The target is the outer membrane protein OmpA-like transmembrane domain-containing protein.

Target sequence: MSAKFLTTTAVAALIATSAATSALAEIELGIYGGYQTSPHSRIEGTLPNTGDYSELIGWEGKPFAAPPYYGLRATYWRENNSGFALEWTHAKVYGADDSALFDRLEFTDGLNIITVNYAKRWPGKWNQFTPYVSAGVGIALPHVDVTPADPADGGRTYEYQQTGPAARLTAGASYALNDNWNLFSEYQFTWSQNDADLEGGGDLSTRIITNSVNFGISYSF

Starting minibinder sequence: QDELMQHYKIIKFIFKLFLLIADLLPDPEKAKRVKDFLKGAFKIIREYFKEYSGDDDFPDLDDDD

Predicted complex (target, then binder):
């Protein structure tokens, strides 16, 4: 076999491989709802009249009450089935029922978690099911709705704040309905540090974890 | 209201980031299909916010504030 023939064949194979890898690049756009819970966490800070405070809060998610729990995700998949995503989760926590210091204590419209994720999937591992995992980091942007029980501690805080960093871990599986549409279900963990400023000059700091089971649909391009 | 507009701006920002991801695709026809889908979906969201608020002052995805 001549060296010229081998070189031509190798170049043709490389071009075909490169074109196939380009054609395999994919964008997947997803939307989900789900069932969300949060474990207890401590709130702490300073209030103008009460002074320094610390209180253990049992959070409630109410994922189906308005405003609802939901999320949006765009994933760029490389041909080796690794990828990265931008994801927004509109999460929710209510804490006032378990608080002696606050008449309202809510991040419900929403506890917004916005992250950039690294992801890996295994298409065909389970026939039409594709298991996947991801991990991401980003920010918390809650709608802060907090009212102290004592008016001397300040009025209602009712605004969006960027309160701190966030992290996300996901494990799930998708099911191909056809070449483009997918259903998916996943477990998602989020962590966020939330340092909020309160009306009247107080503050509130809390670490919030969410655990959710998400169900959604996605479209692959 | 101001809170509704801030919520809308978060959604708009997310869609703008999704448009940037679409530009990473090497196939310009596929990138265009992703972008057109995103613009169409955002238009539906924009009309919902206009109807819910009774106010027309919601910038489109391509518009600056």
């Amino acid at each position: 076999m001549s060296a010229k023939f081998l070189t031509t064949t190798a170049v043709a194979a490389l071009i075909a491989t490169s074109a196939a890898t380009s054609a395999l690049a994919e964008i997947e756009l997803g939307i989900y709802g789900g069932y969300q819970t949060s474990p207890h966490s401590r709130i702490e800070g300073t209030l103008p009249n009460t002074g320094d405070y610390s209180e253990l809060i049992g959070w409630e998610g109410k994922p189906f009450a308005a405003p609802p729990y939901y999320g949006l995700r765009a994933t760029y998949w490389r041909e080796n089935n690794s990828g990265f995503a931008l994801e927004w989760t509109h999460a929710k926590v209510y804490g006032a029922d378990d608080s002696a210091l606050f008449d309202r204590l809510e991040f419900t419209d929403g506890l917004n978690i916005i992250t950039v994720n690294y992801a890996k999937r295994w298409p065909g591992k389970w026939n039409q099911f594709t298991p996947y995992v991801s991990a991401g980091v980003g920010i918390a942007l809650p709608h802060v709705d907090v009212t102290p029980a004592d008016p001397a501690d300040g009025g209602r805080t009712y605004e969006y704040q960027q309160t701190g960093p966030a992290a996300r871990l996901t494990a799930g599986a998708s099911y191909a309905l056809n070449d483009n549409w997918n259903l998916f279900s996943e477990y998602q963990f989020t962590w966020s540090q939330n340092d909020a400023d309160l009306e009247g000059g107080g503050d509130l700091s809390t670490r919030i974890i969410t655990n959710s089971v998400n169900f959604g649909i996605s479209y692959s391009f | 209201q101001d809170e509704l507009m801030q919520h809308y701006k978060i959604i708009k920002f997310i869609f703008k980031l999704f448009l940037l991801i679409a530009d990473l695709l090497p196939d310009p026809e596929k990138a265009k299909r992703v972008k057109d889908f995103l613009k169409g979906a955002f238009k539906i969201i924009r009309e919902y916010f206009k109807e819910y608020s009774g106010d027309d002052d919601f910038p489109d995805l391509d518009d600056d504030d």

All structures and binding outcomes here are computed predictions, and none has been tested by experiment.

Does the V34F design show higher predicted affinity than the starting binder, our baseline?

Result: No, far lower. V34, in the binder's second helix, sits against target I27 and F221. With phenylalanine there, the binder has no reliable modeled placement, which suggests the ring is too bulky for this spot.

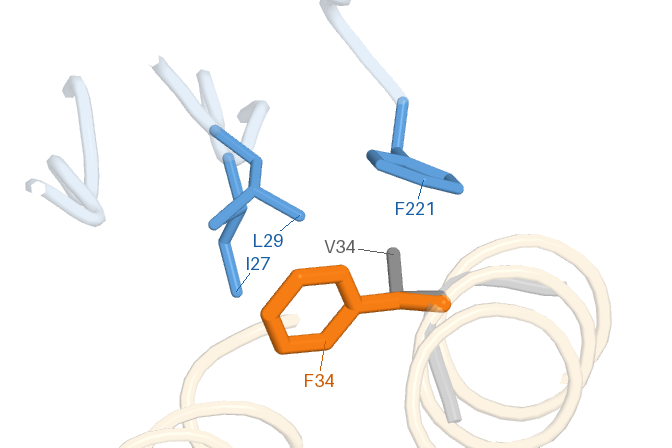
V34F beside target I27, L29 and F221, with the old side chain gray, the new one orange and target residues blue. The close-ups each come from a single predicted structure, whose polar contacts are dashed; the text goes by what most predictions agree on, which may be fewer bonds.

Is I14M predicted to bind worse than the baseline?

Result: Yes, far worse. I14, in the binder's first helix, rests on target W88 and I114, whereas the mutant's position on the target is uncertain. Methionine is also hydrophobic, so isoleucine's branched shape may be what matters.

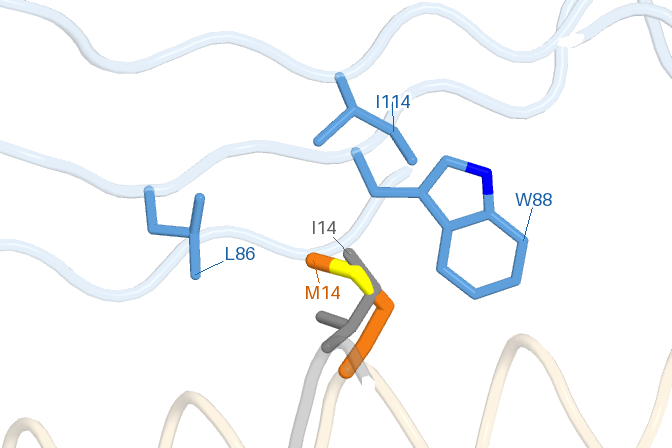
I14M with target L86, W88 and I114.

Is it fair to say that F18T outperforms the baseline in predicted binding?

Result: No, it underperforms. F18 in the binder's first helix covers target L72, R73, A74 and L86. Threonine only grazes target L29, A74 and L86, and binder H7 loses its hydrogen bond to target Y70. A small polar side chain probably leaves this largely hydrophobic patch underfilled.

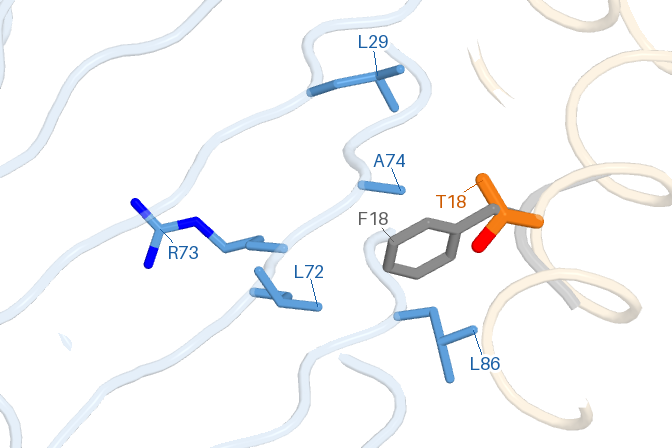
F18T with target L29, L72, R73, A74 and L86.

Does F15Y retain less predicted affinity than the baseline?

Result: Yes, much less. F15 in the binder's first helix only brushes target L72, yet tyrosine leaves the complex without a dependable arrangement. Burying the added hydroxyl could be costly, but such a light contact does not explain the result.

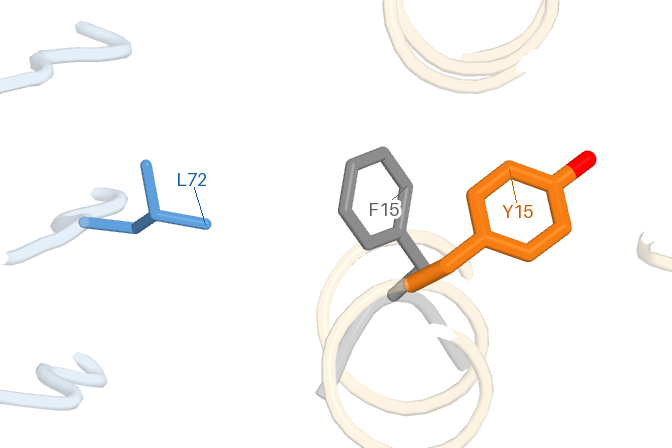
F15Y with target L72.

Does I11M show enhanced predicted affinity over the baseline?

Result: Yes, enhanced. I11 in the binder's first helix leans on target W88. Methionine keeps that contact and also reaches target Y70, plausibly because its longer, flexible, sulfur-containing side chain fits well against aromatic rings. I11M is carried forward as the new baseline.

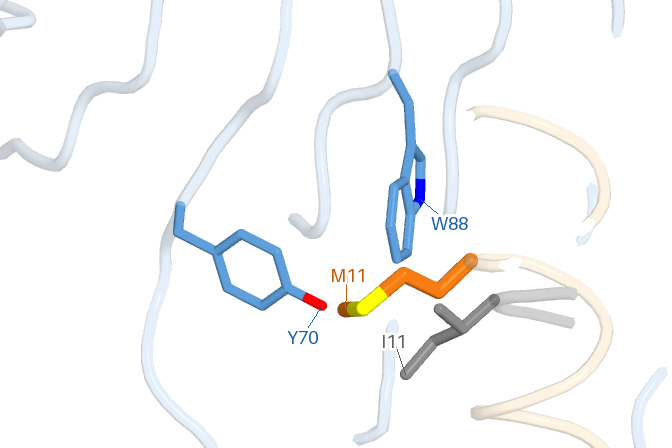
I11M with target Y70 and W88.

Is F18W expected to bind worse than this new baseline?

Result: Yes, far worse. Binder F18 lies across target L72, R73, A74 and L86, while tryptophan yields no trustworthy bound structure. Since threonine also loses ground, the patch seems to suit a ring of phenylalanine's size.

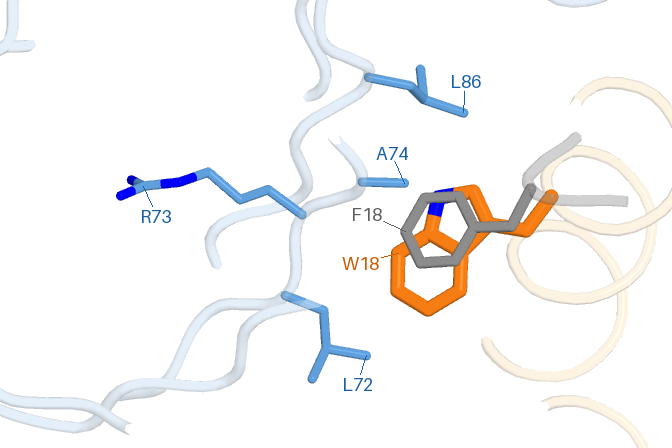
F18W with target L72, R73, A74 and L86.

Can we say that L17S outperforms the baseline in modeled binding?

Result: No, it is on par. L17 in the binder's first helix nestles against target L86, which serine hardly reaches. That contact appears dispensable, perhaps because binder F18 also covers it. The baseline keeps leucine.

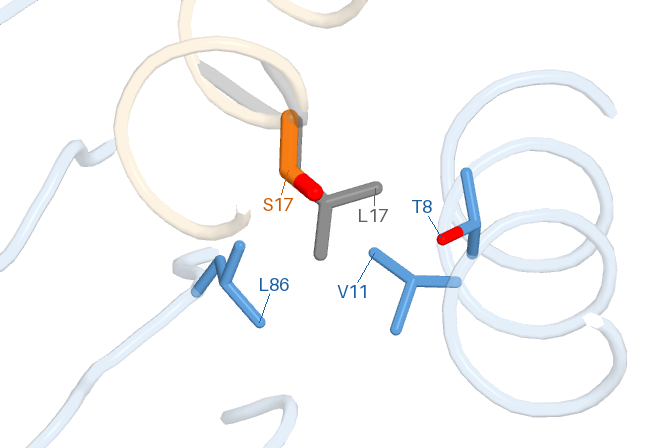
L17S with target T8, V11 and L86.

Does L61I hold less computed affinity than the baseline?

Result: Yes, less. Position 61 lies in a loop near the binder's end, where neither side chain touches the target consistently. Elsewhere, binder E3 gains a contact with target D109 and a hydrogen bond to target Y158. These contacts leave the decline unexplained.

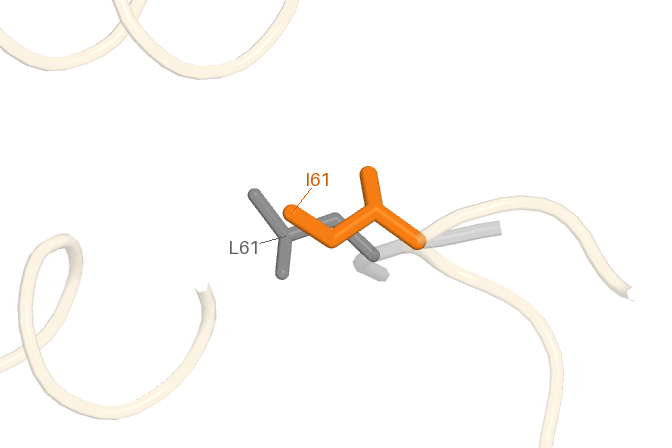
L61I, with no target residue close enough to be drawn.

Does H7G raise predicted affinity above the baseline?

Result: No, it falls sharply. H7 in the binder's first helix hydrogen-bonds to target Y70 and D109 and lies against W88. Glycine gives up all of this for a faint touch on target Y160. The lost interactions are a likely cause, and glycine may also loosen the helix.

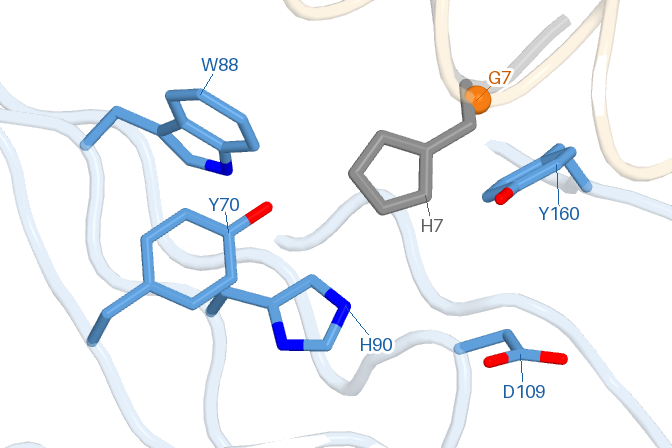
H7G with target Y70, W88, H90, D109 and Y160.

Is L25Y a worse predicted binder than the baseline?

Result: Yes, far worse. L25, in the loop between the binder's helices, contacts target A25, I27 and Y76. Tyrosine keeps these, adds target E26 and hydrogen-bonds to the backbone of I27. Binder E3 and I21 also gain contacts, while binder K30 leaves target F221. Accommodating the larger ring may shift the binder unfavorably, though the contacts alone do not account for so large a drop.

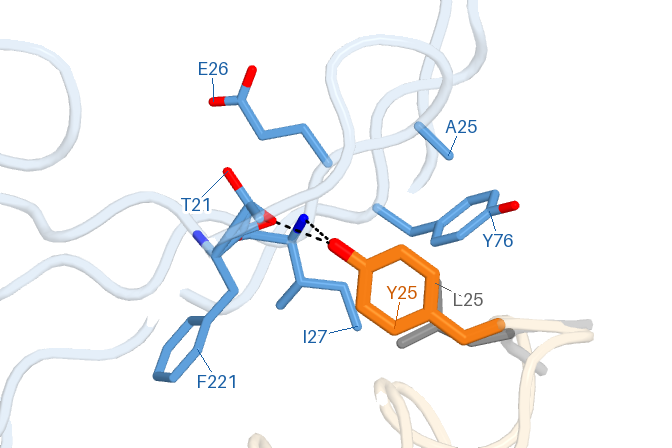
L25Y, with the old binder laid onto the new pose, near target A25, E26, I27 and Y76.

Is it accurate to say that V34L beats the baseline in predicted binding?

Result: No, it falls far short. Binder V34 fits against target I27 and F221, but the leucine design cannot be placed with any certainty. Both larger replacements fare badly, pointing to a tight space that suits valine.

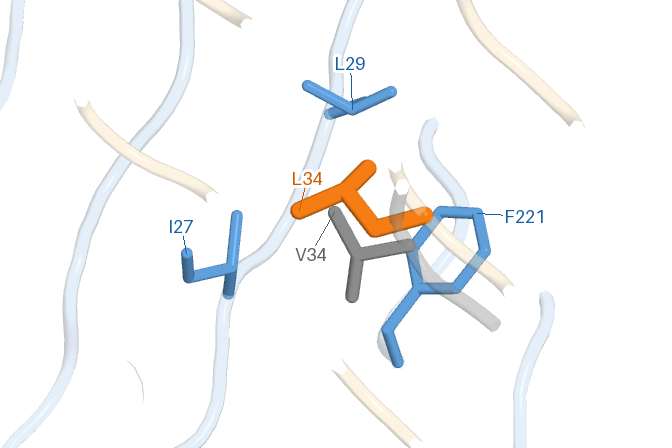
V34L with target I27, L29 and F221.

Does L20P retain less modeled affinity than the baseline?

Result: No, about the same. Neither residue at this position in the binder's first helix makes lasting target contact. Elsewhere, binder Q6 gains hydrogen bonds to target H143 and the Y158 backbone, and binder H7 trades its hydrogen bond to target Y70 for packing against D109. Binder I10 and L17 lose their packing on target W88 and L86, respectively. Proline often distorts helices, but here gains and losses may cancel. The mutation is not kept.

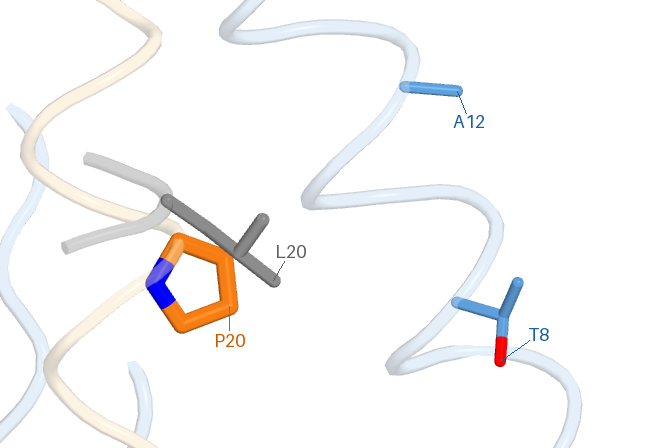
L20P with target T8 and A12.

Does I14V show greater predicted affinity than the baseline?

Result: No, it is diminished. Binder I14 spans target W88 and I114, while the shorter valine reaches only W88. New contacts from binder I21 to target I27 and A74 apparently do not compensate. Together with I14M, this suggests that both reach and shape count here.

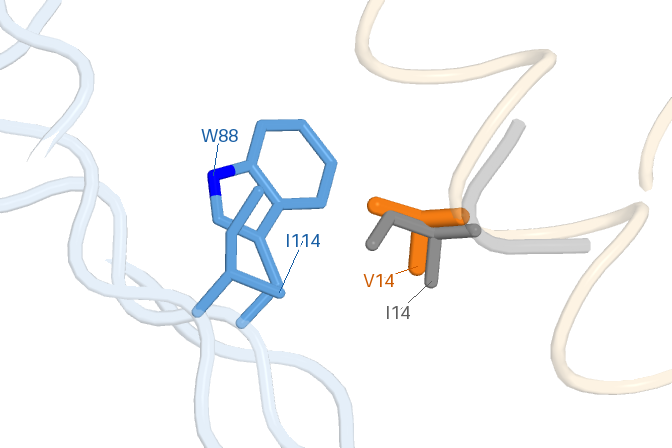
I14V with target W88 and I114.

Is F37I computed to bind worse than the baseline?

Result: Yes, far worse. F37 in the binder's second helix presses against target L29 and F221. With isoleucine, no convincing binding arrangement emerges. The broad aromatic face probably supplies packing that a smaller, branched side chain cannot.

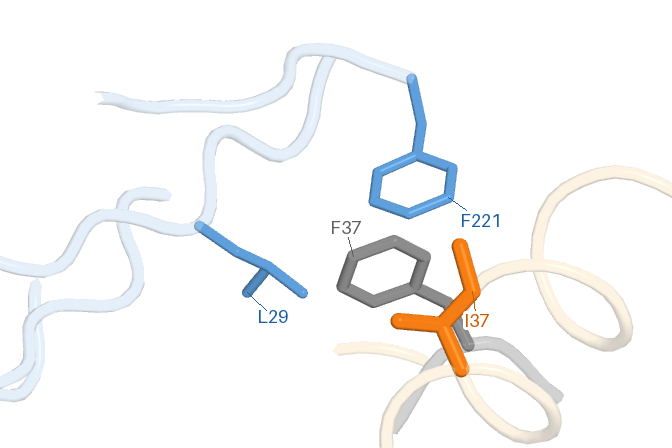
F37I with target L29 and F221.

Would we expect L25I to outperform the baseline in binding?

Result: No, it is predicted to do much worse. Binder L25 touches target A25, I27 and Y76, but isoleucine holds only I27, and the drop comes despite added contacts at binder E3 and H7. With tyrosine also disfavored, this loop position seems to need leucine's particular shape.

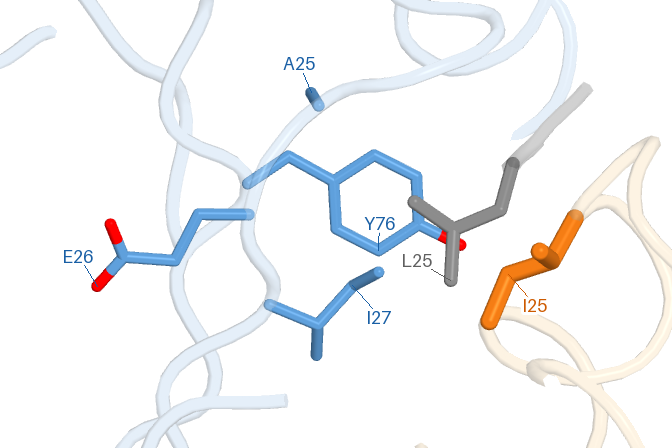
L25I with target A25, E26, I27 and Y76.

Does I10M retain less predicted affinity than the baseline?

Result: No, it holds more. I10 in the binder's first helix meets target W88, L141 and Y160, and methionine exchanges W88 for N112. Binder Q6 gains a hydrogen bond to target H143 but stops packing against Y160, and binder K30 loses its packing on target F221. The flexible side chain may settle more comfortably into this patch. I10M joins I11M in the baseline.

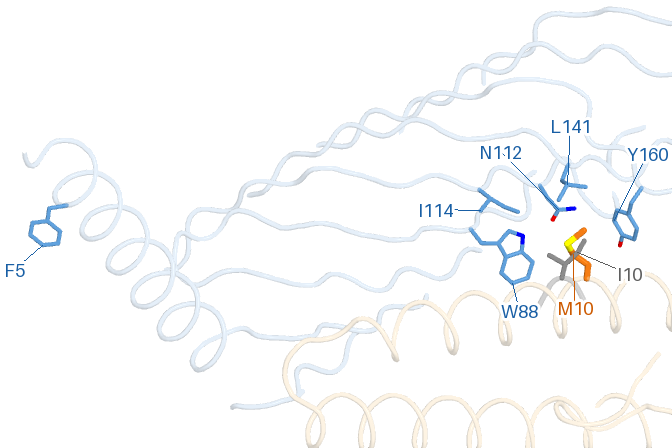
I10M with target W88, N112, L141 and Y160.

Does R33E enhance modeled affinity over this baseline?

Result: No, it is greatly diminished. R33 in the binder's second helix lies along target F221, as does glutamate. Binder K30 loses its hydrogen bond to the backbone of target A25, while binder Q6 and M10 gain packing on target Y160 and W88, respectively. Reversing the charge may draw the nearby K30 away from its partner.

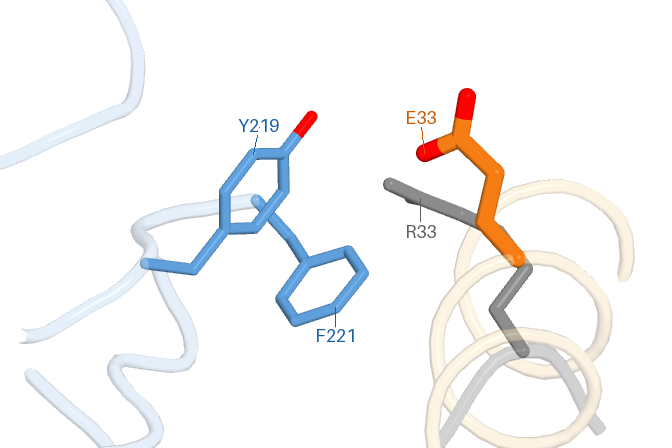
R33E with target Y219 and F221.

Is R33K predicted to bind worse than the baseline?

Result: No, they are comparable. Lysine preserves both the contact with target F221 and the positive charge of binder R33. Set beside R33E, this suggests that charge matters more here than exact shape. The baseline keeps arginine.

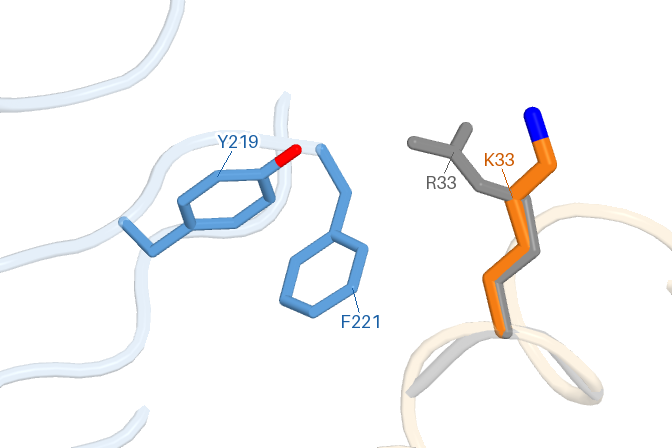
R33K with target Y219 and F221.

The best design overall is I10M+I11M, which is predicted to bind far better than the starting binder.

Final sequence: QDELMQHYKMMKFIFKLFLLIADLLPDPEKAKRVKDFLKGAFKIIREYFKEYSGDDDFPDLDDDD

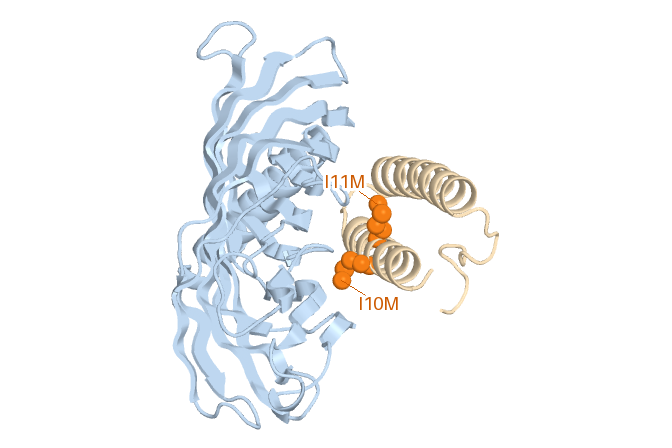
The whole final complex, with the target pale blue, the binder pale orange and the I10M+I11M side chains as orange spheres.

So what does this target want from a binder? The predictions favor closely fitted hydrophobic side chains laid across its strands. On the binder's first helix, they favor methionine at 10 against target N112, L141 and Y160, methionine at 11 against W88, isoleucine at 14 against W88 and I114, and phenylalanine at 18 over L72, R73, A74 and L86. Further along, they favor binder L25 against target I27 and Y76, compact binder V34 against target I27 and F221, and aromatic binder F37 against target L29 and F221.

Polar groups complete the modeled interface. Binder H7 hydrogen-bonds to target Y70 and D109, binder Q6 to target H143, and binder K30 to the target backbone, and a positive charge is favored over a negative one at binder position 33.

The predictions argue against enlarging binder V34, resizing F18, reshaping I14 or L25, removing the rings of H7 or F37, adding a hydroxyl to F15, or making position 33 acidic. Binder positions 17 and 20 each tolerate the one mutation tried, but L61I shows that even a residue away from the interface is not always free to change.